User: The target is an XRE family transcriptional regulator from Desulforamulus reducens, possibly just one domain of it. The site spans its N-terminal helix, helices further along and neighbouring loops.

Target: MVTLIQLGHKIKNLREKKGLSQVQLAHMVGVTNSLICKIETGQTSGSIHTLKKIANKLDVSVNIFFEDDSSVKVAGE

Starting antibody Fv: VH: QVQLQESGPGLVKPSETLSLTCAVSGYSISGDQIWGWIRQPPGKGLEWIGSISRSGRTYYNPSLKSRVTISVDTSKNQFSLKLSSVTAADTAVYYCAGVEDVGFTIYNWGQGTLVTVSS VL: QSVLTQPPSVSAAPGQKVTISCSGSSSNFGAFFYSWYQQLPGTAPKLLIYDNDERPSGIPDRFSGSKSGTSATLGITGLQTGDEADYYCGTRDSGSRVVFGGGTKLEIK

Folding the sequences together gives this model.
Amino acid sequence: MVTLIQLGHKIKNLREKKGLSQVQLAHMVGVTNSLICKIETGQTSGSIHTLKKIANKLDVSVNIFFEDDSSVKVAGE
Amino acid sequence: QVQLQESGPGLVKPSETLSLTCAVSGYSISGDQIWGWIRQPPGKGLEWIGSISRSGRTYYNPSLKSRVTISVDTSKNQFSLKLSSVTAADTAVYYCAGVEDVGFTIYNWGQGTLVTVSS
Amino acid sequence: QSVLTQPPSVSAAPGQKVTISCSGSSSNFGAFFYSWYQQLPGTAPKLLIYDNDERPSGIPDRFSGSKSGTSATLGITGLQTGDEADYYCGTRDSGSRVVFGGGTKLEIK
Repeated sequence: MVTLIQLGHKIKNLREKKGLSQVQLAHMVGVTNSLICKIETGQTSGSIHTLKKIANKLDVSVNIFFEDDSSVKVAGE
Repeated sequence: QVQLQESGPGLVKPSETLSLTCAVSGYSISGDQIWGWIRQPPGKGLEWIGSISRSGRTYYNPSLKSRVTISVDTSKNQFSLKLSSVTAADTAVYYCAGVEDVGFTIYNWGQGTLVTVSS
Repeated sequence: QSVLTQPPSVSAAPGQKVTISCSGSSSNFGAFFYSWYQQLPGTAPKLLIYDNDERPSGIPDRFSGSKSGTSATLGITGLQTGDEADYYCGTRDSGSRVVFGGGTKLEIK
């Protein structure tokens, strides 16, 4: 649960840096608003496919989501 | 159908370098997979040694890090393991592996090759 | 370092059901997806379950997986003598590492 909360914080921070609402990100990824909210609040990680899509739309490496470093890495890592 | 086959000496002397090669068939080693090495001492569990991504980035088990080198030879469709300064504790069955690049599921295993470290 | 704890052994009779647990800790960042491997005596491991609950082609549906929090569970129903093997869980953790559980020996009576 703590690790899911940390994942959710990473995604929320990246989304807000892009100026996107949860609704906008959900639309871009092709999932429900509810799923984005659950991921960001640490209720679920979502699927690997969902995480890959989120990383793509936020222009980051999906590997960032698996690292315990809270820093956002530059795209292309 | 992806197949992995380990090759290399079955006996290595203490303090020397263990060197293994994995031949990959049915899939290009330049694909979207990560390639890894896993070992299993006789009667014991599985231990991940390290992996190499298609970009050439390596990740090593911290307990082995200073002794491990993993590399790729794309012209031969092979990847390799070198483990330096071996001791009897390095006696194990060594597996090469195809590793999924996000969740690190191992969906291809070689047959395994026993390497014994003995004087 | 990340640790995945499995019971050393479980046993049951043919036709019965077993579950095998794989317990992580809350400090295992990155351990969102679990896999399960079957190692028959004298052979290499093979993949049974990936992404917590997915079966690769050729794995019968009597093998199932689930995850709750930092723990994963392998379920096997309709036990057959050919299921006698060692079973390992695996996951990704921080630092781009592969972590395995210690393994569980399944004995069929």

Model: Numbering is sequential along each chain. Every structure and outcome here is computed by comparing modelled interfaces, not measured.

User: Light-chain D51 rests against target I48. Is D to E at position 51 predicted to lose affinity?

Model: No, it is predicted to gain affinity and becomes the working design. E51 keeps the contact and hydrogen-bonds to the I48 backbone, probably thanks to its longer reach.

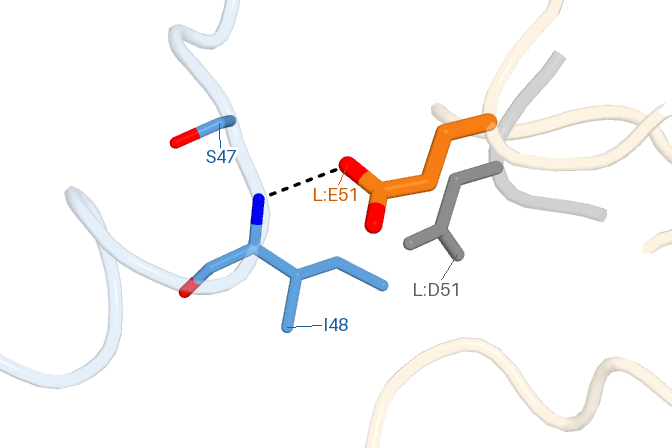
Light-chain D to E at position 51 near target S47 and I48, with old side chains gray, new ones orange and target residues blue. In every panel, a dashed line is a polar contact in that particular model; the description keeps to bonds found in a majority of the models.

User: Light-chain F29 lies against target T3, Q6 and F65 through D68, while light-chain S96 has no steady contact. Do F to Y at position 29 and S to Y at position 96 make a stronger binder?

Model: Yes, stronger in the prediction, and both carry forward. Y29 keeps those contacts and hydrogen-bonds to the F65 backbone. Y96 meets target N63 and E67, hydrogen-bonding to the latter. This variant cannot divide the credit.

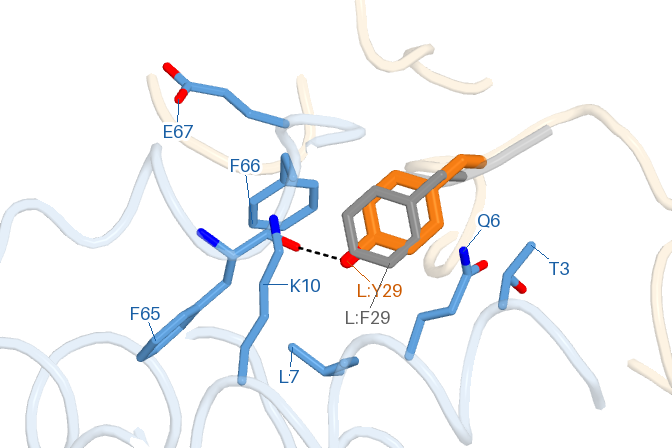
Light-chain F to Y at position 29 near target T3, Q6, F65 and F66.

User: Does light-chain Y to F at position 29, removing the hydroxyl that bonds to target F65, raise, lower or preserve binding?

Model: It lowers predicted binding, so Y29 stays. F29 loses both the bond and the packing with F65, suggesting that the hydroxyl helps anchor the ring.

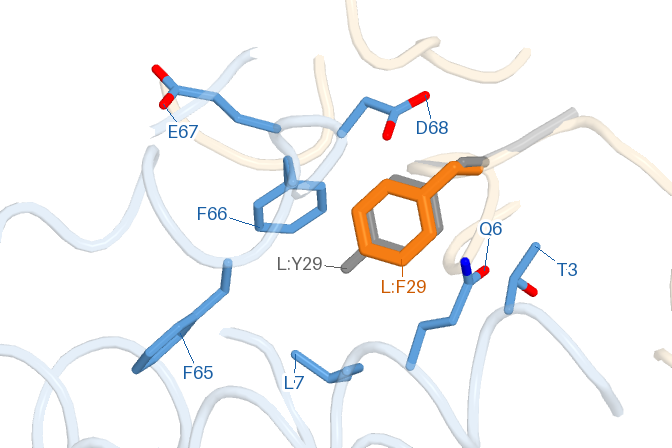
Light-chain Y to F at position 29 near target T3, Q6, F65 and F66.

User: Light-chain G30 grazes target F66, and light-chain R92 presses against it. Which way do G to M at position 30 and R to Y at position 92 push binding?

Model: Sharply downward in the model, which finds no reliable placement for the antibody. Both are dropped. Added bulk may crowd F66, but either mutation could be responsible.

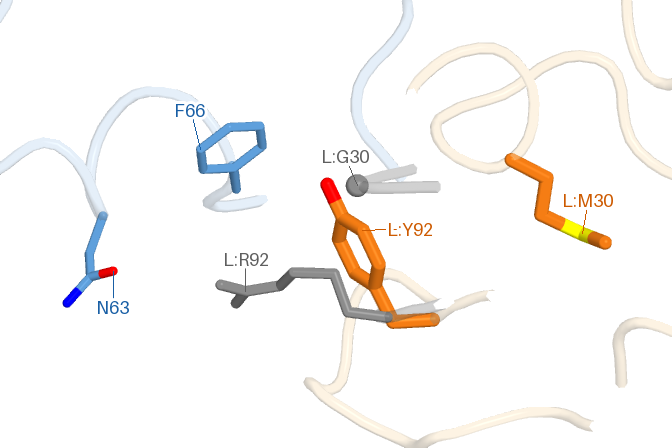
Light-chain G to M at position 30 and R to Y at position 92 near target N63 and F66.

User: Should light-chain R to L at position 92 alone, at that F66 contact, keep, gain or lose binding?

Model: It is expected to lose heavily, again without a dependable pose. A hydrophobic side chain alone apparently cannot replace arginine's length and charged tip.

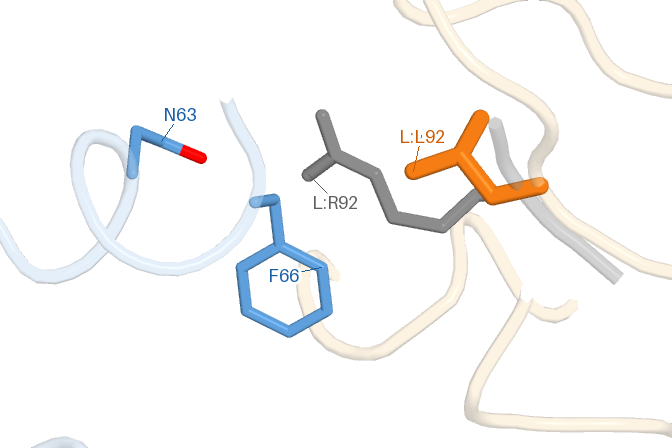
Light-chain R to L at position 92, overlaid on the earlier pose near target N63 and F66.

User: Heavy-chain G103 just brushes target I48. Does G to V at position 103 cost affinity?

Model: Yes, the predicted loss is large. V103 settles against I48, but heavy-chain D101 loses its salt bridge to target K52, and light-chain Y29 leaves target T3 and Q6. The branched side chain may disturb the wider fit.

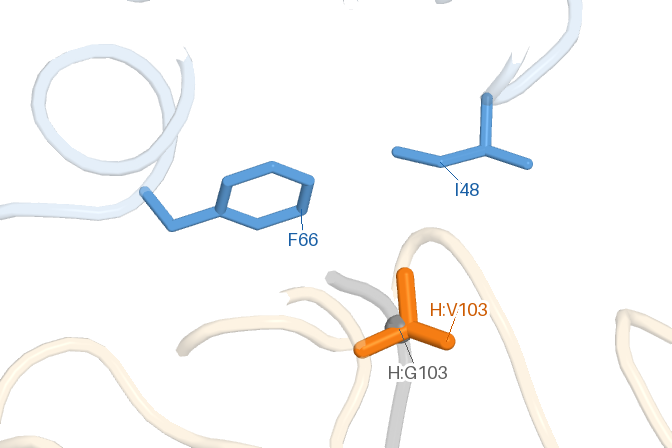
Heavy-chain G to V at position 103 near target I48 and F66.

User: Light-chain D93 has no lasting target contact. Is the variant with D to K at position 93 stronger than the working design?

Model: Yes, it is predicted to be far stronger and takes over. K93 only skims target E67, but light-chain R92 gains a salt bridge to E67, and light-chain S94 hydrogen-bonds to E67 and the target's D68 backbone. The light-chain hydrogen bonds from E51 to I48 and Y96 to E67 are lost. Reversing the charge plausibly helps the loop approach this acidic patch.

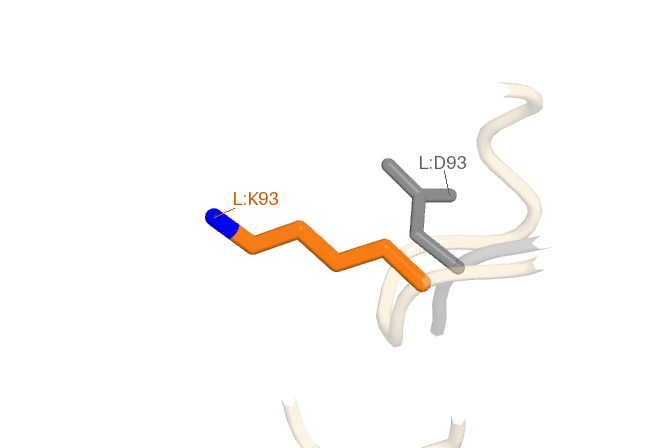
Light-chain D to K at position 93, with no target residue close enough to draw.

User: Light-chain E51 still touches target I48. Does E to F at position 51 raise, lower or preserve binding?

Model: It greatly lowers predicted binding, leaving no trustworthy pose. The ring may be too bulky for a spot that accommodates an acid.

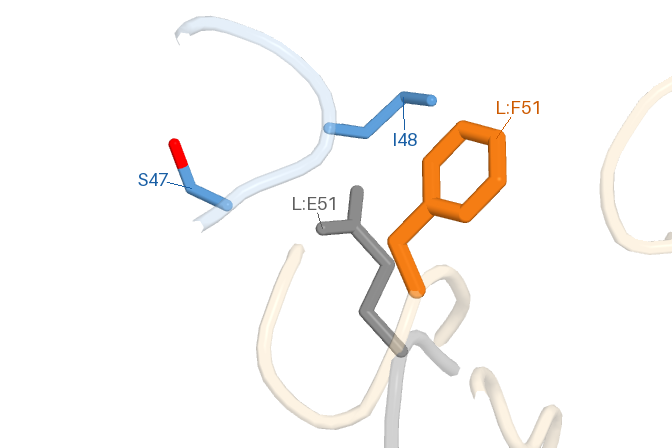
Light-chain E to F at position 51 near target S47 and I48.

User: Which way does light-chain E to G at position 51, at the same I48 contact, move binding?

Model: Far downward in the prediction. G51 hardly reaches I48 and the antibody shifts. New contacts form, including a salt bridge from heavy-chain D32 to target K52, but light-chain Y29 loses target Q6 and F65. Position 51 seems to help set the orientation, so E51 stays.

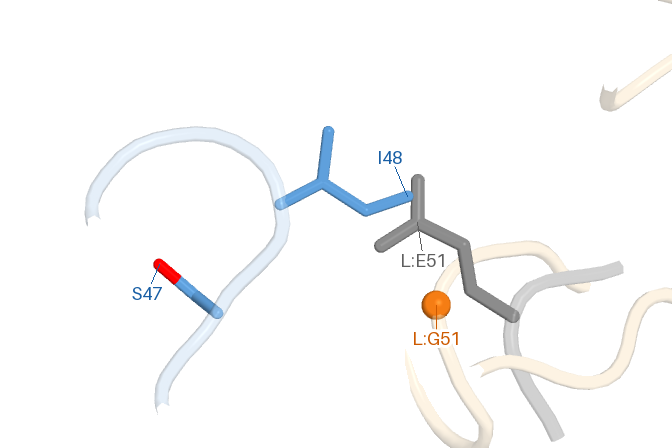
Light-chain E to G at position 51 near target S47 and I48.

User: Light-chain R92 now hydrogen-bonds to target N63, lies against F66 and pairs with E67. Should R to N at position 92 keep, gain or lose binding?

Model: A large loss is expected, and the pose is uncertain. Asparagine is polar but short and neutral, so it probably cannot serve all three partners.

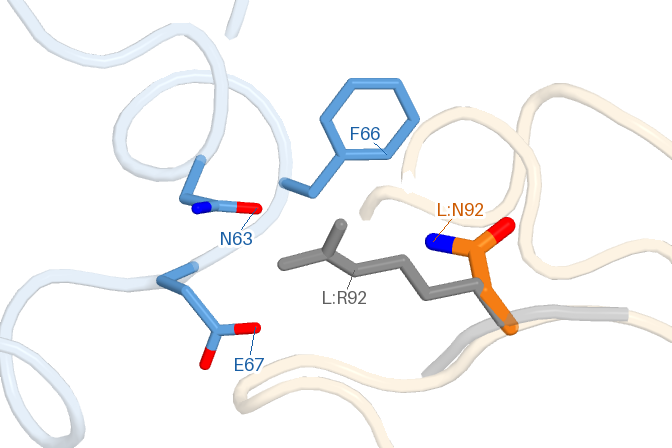
Light-chain R to N at position 92, overlaid on the earlier pose near target N63, F66 and E67.

User: Heavy-chain R57 hydrogen-bonds to the backbone of target G76. Does R to S at position 57 lose affinity?

Model: No, predicted affinity is about the same, and the working design stands. S57 makes no steady contact, so that bond to the target's tail seems to matter little.

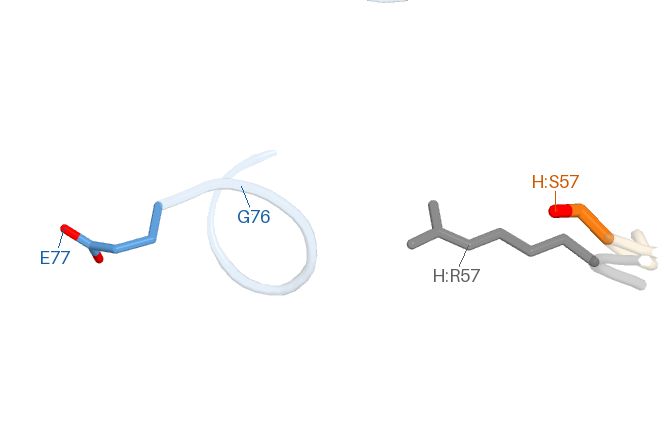
Heavy-chain R to S at position 57 near target G76 and E77.

User: Light-chain Y96 contacts target N63 and E67, bonding to E67 through its own backbone and also to the target's E77 backbone. Is Y to F at position 96 stronger?

Model: No, it is modelled as about equivalent, so Y96 remains. F96 loses the E77 bond, keeps the rest and touches target V74, while heavy-chain S55 bonds to E77. The hydroxyl appears dispensable here.

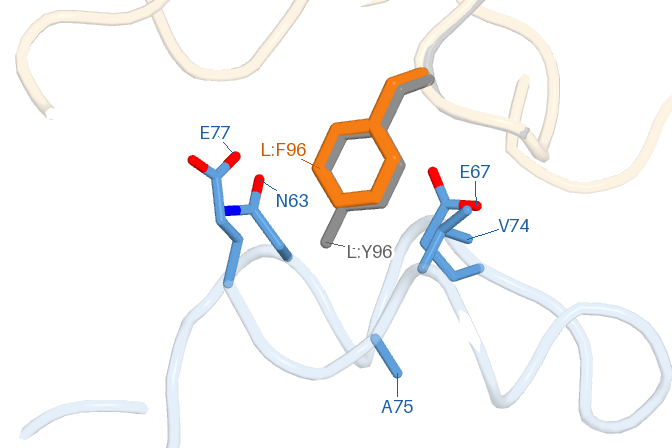
Light-chain Y to F at position 96 near target N63, E67, V74 and E77.

User: Light-chain N28 has no consistent contact. Does N to M at position 28 raise, lower or preserve binding?

Model: It roughly preserves predicted binding and is not adopted. M28 grazes target T3, and light-chain S94 loses a hydrogen bond to target S71. This position seems peripheral.

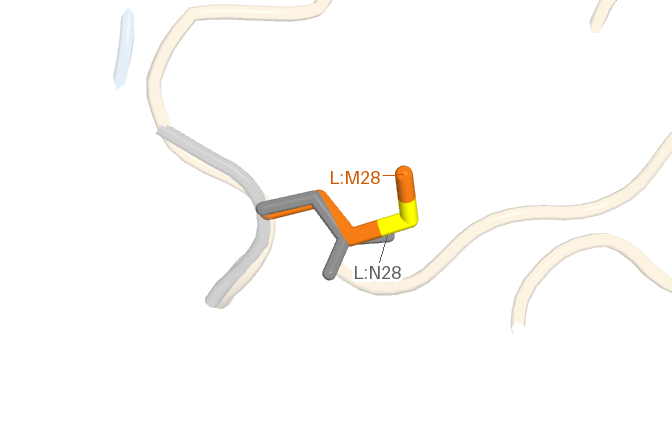
Light-chain N to M at position 28, with no target residue close enough to draw.

User: With K93 present and light-chain R92 engaging target N63, F66 and E67, which way does R to L at position 92 push binding?

Model: Steeply downward again in the model, with no credible pose. Leucine can form neither polar bond, and K93 apparently cannot compensate.

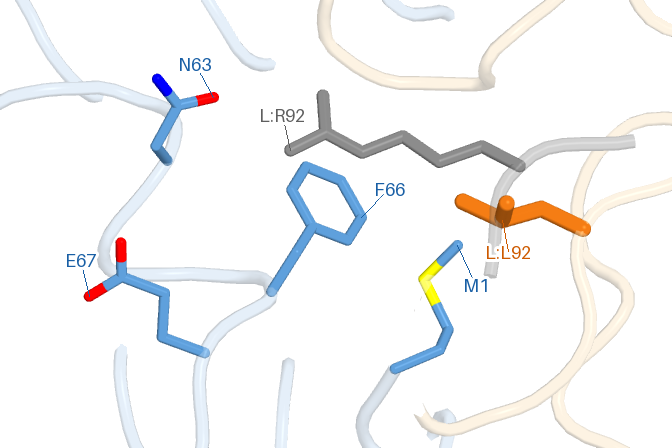
Light-chain R to L at position 92 near target N63, F66 and E67.

User: Light-chain F33 covers target S47, I48, L51 and F66, and light-chain E51 touches I48. Should F to L at position 33 with E to L at position 51 keep, gain or lose binding?

Model: The pair is expected to lose badly, with no reliable placement. Losing the ring may matter, but the other substitutions for E51 are damaging alone, so the cost at position 33 is unknown.

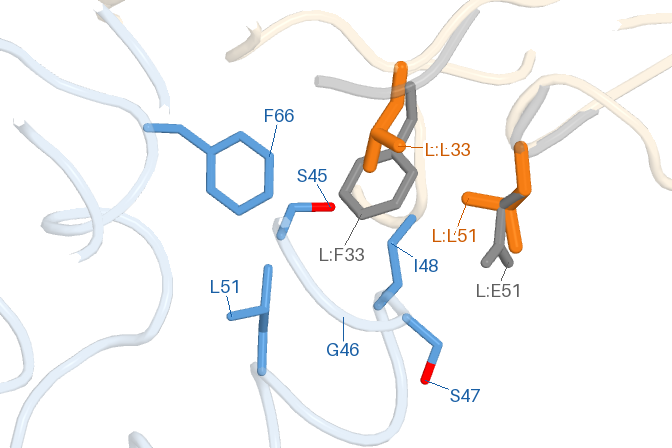
Light-chain F to L at position 33 and E to L at position 51, overlaid on the earlier pose near target S47, I48, L51 and F66.

User: Does heavy-chain R to H at position 57, replacing the bonding partner of target G76, lose affinity?

Model: No, predicted affinity holds about level, and R57 stays. Like serine, histidine makes no lasting contact, again suggesting a tolerant position.

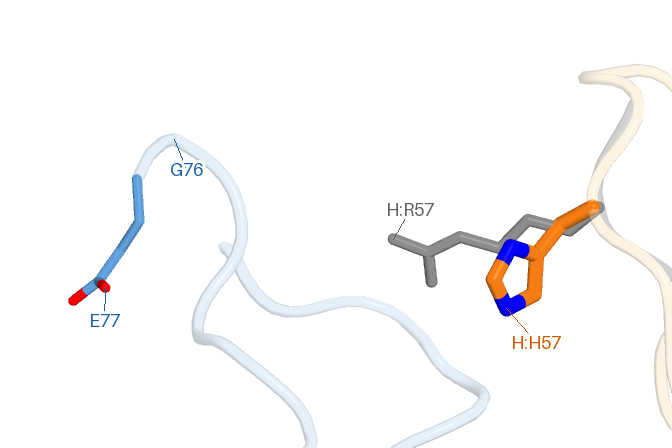
Heavy-chain R to H at position 57 near target G76 and E77.

User: Heavy-chain E100 brushes target I48, and heavy-chain V102 nestles among I48, K52, V62 and F66. Do E to R at position 100 and V to G at position 102 make a stronger binder?

Model: No, far weaker in the prediction, with no dependable pose. Glycine may leave a hydrophobic gap and arginine may be repelled by K52, but the effects cannot be separated.

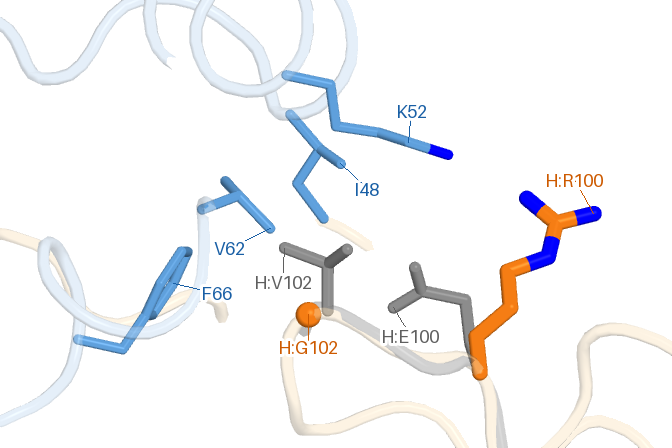
Heavy-chain E to R at position 100 and V to G at position 102, overlaid on the earlier pose near target I48, K52, V62 and F66.

User: Which design is best overall?

Model: The one carrying light-chain E51, Y29, Y96 and K93. It is predicted to bind far better than the start, with a confidently modelled interface.

Its sequence: VH: QVQLQESGPGLVKPSETLSLTCAVSGYSISGDQIWGWIRQPPGKGLEWIGSISRSGRTYYNPSLKSRVTISVDTSKNQFSLKLSSVTAADTAVYYCAGVEDVGFTIYNWGQGTLVTVSS VL: QSVLTQPPSVSAAPGQKVTISCSGSSSNYGAFFYSWYQQLPGTAPKLLIYENDERPSGIPDRFSGSKSGTSATLGITGLQTGDEADYYCGTRKSGYRVVFGGGTKLEIK

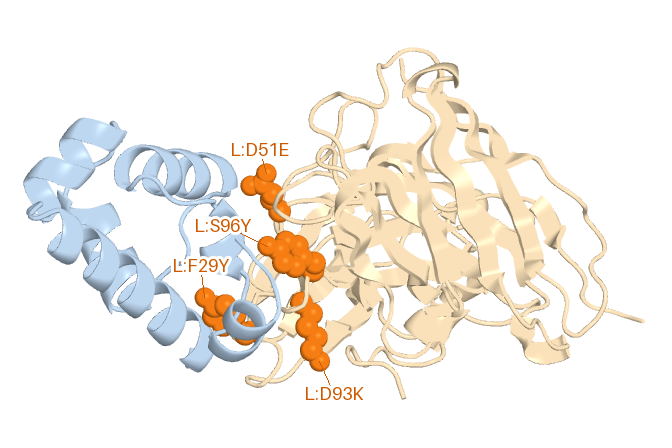
The whole final complex, with the target pale blue, the binder pale orange and side chains differing from the start as orange spheres.

User: What does this target want from a binder?

Model: The predictions favor hydrophobic cover around target I48 and F66, supplied by heavy-chain V102 and light-chain F32 and F33, though none of these is tested alone. On the light chain, they favor tyrosine at 29 to bond with the target's F65 backbone, and glutamate at 51 beside I48. Near the target's acidic E67 and D68, they favor positive charge: arginine at light-chain 92 and lysine at 93. Either tyrosine or phenylalanine suits light-chain 96, while light-chain 28 and heavy-chain 57 tolerate the changes tried.

They disfavor replacing light-chain R92, putting glycine or a bulky ring at light-chain 51, and enlarging heavy-chain G103 to valine.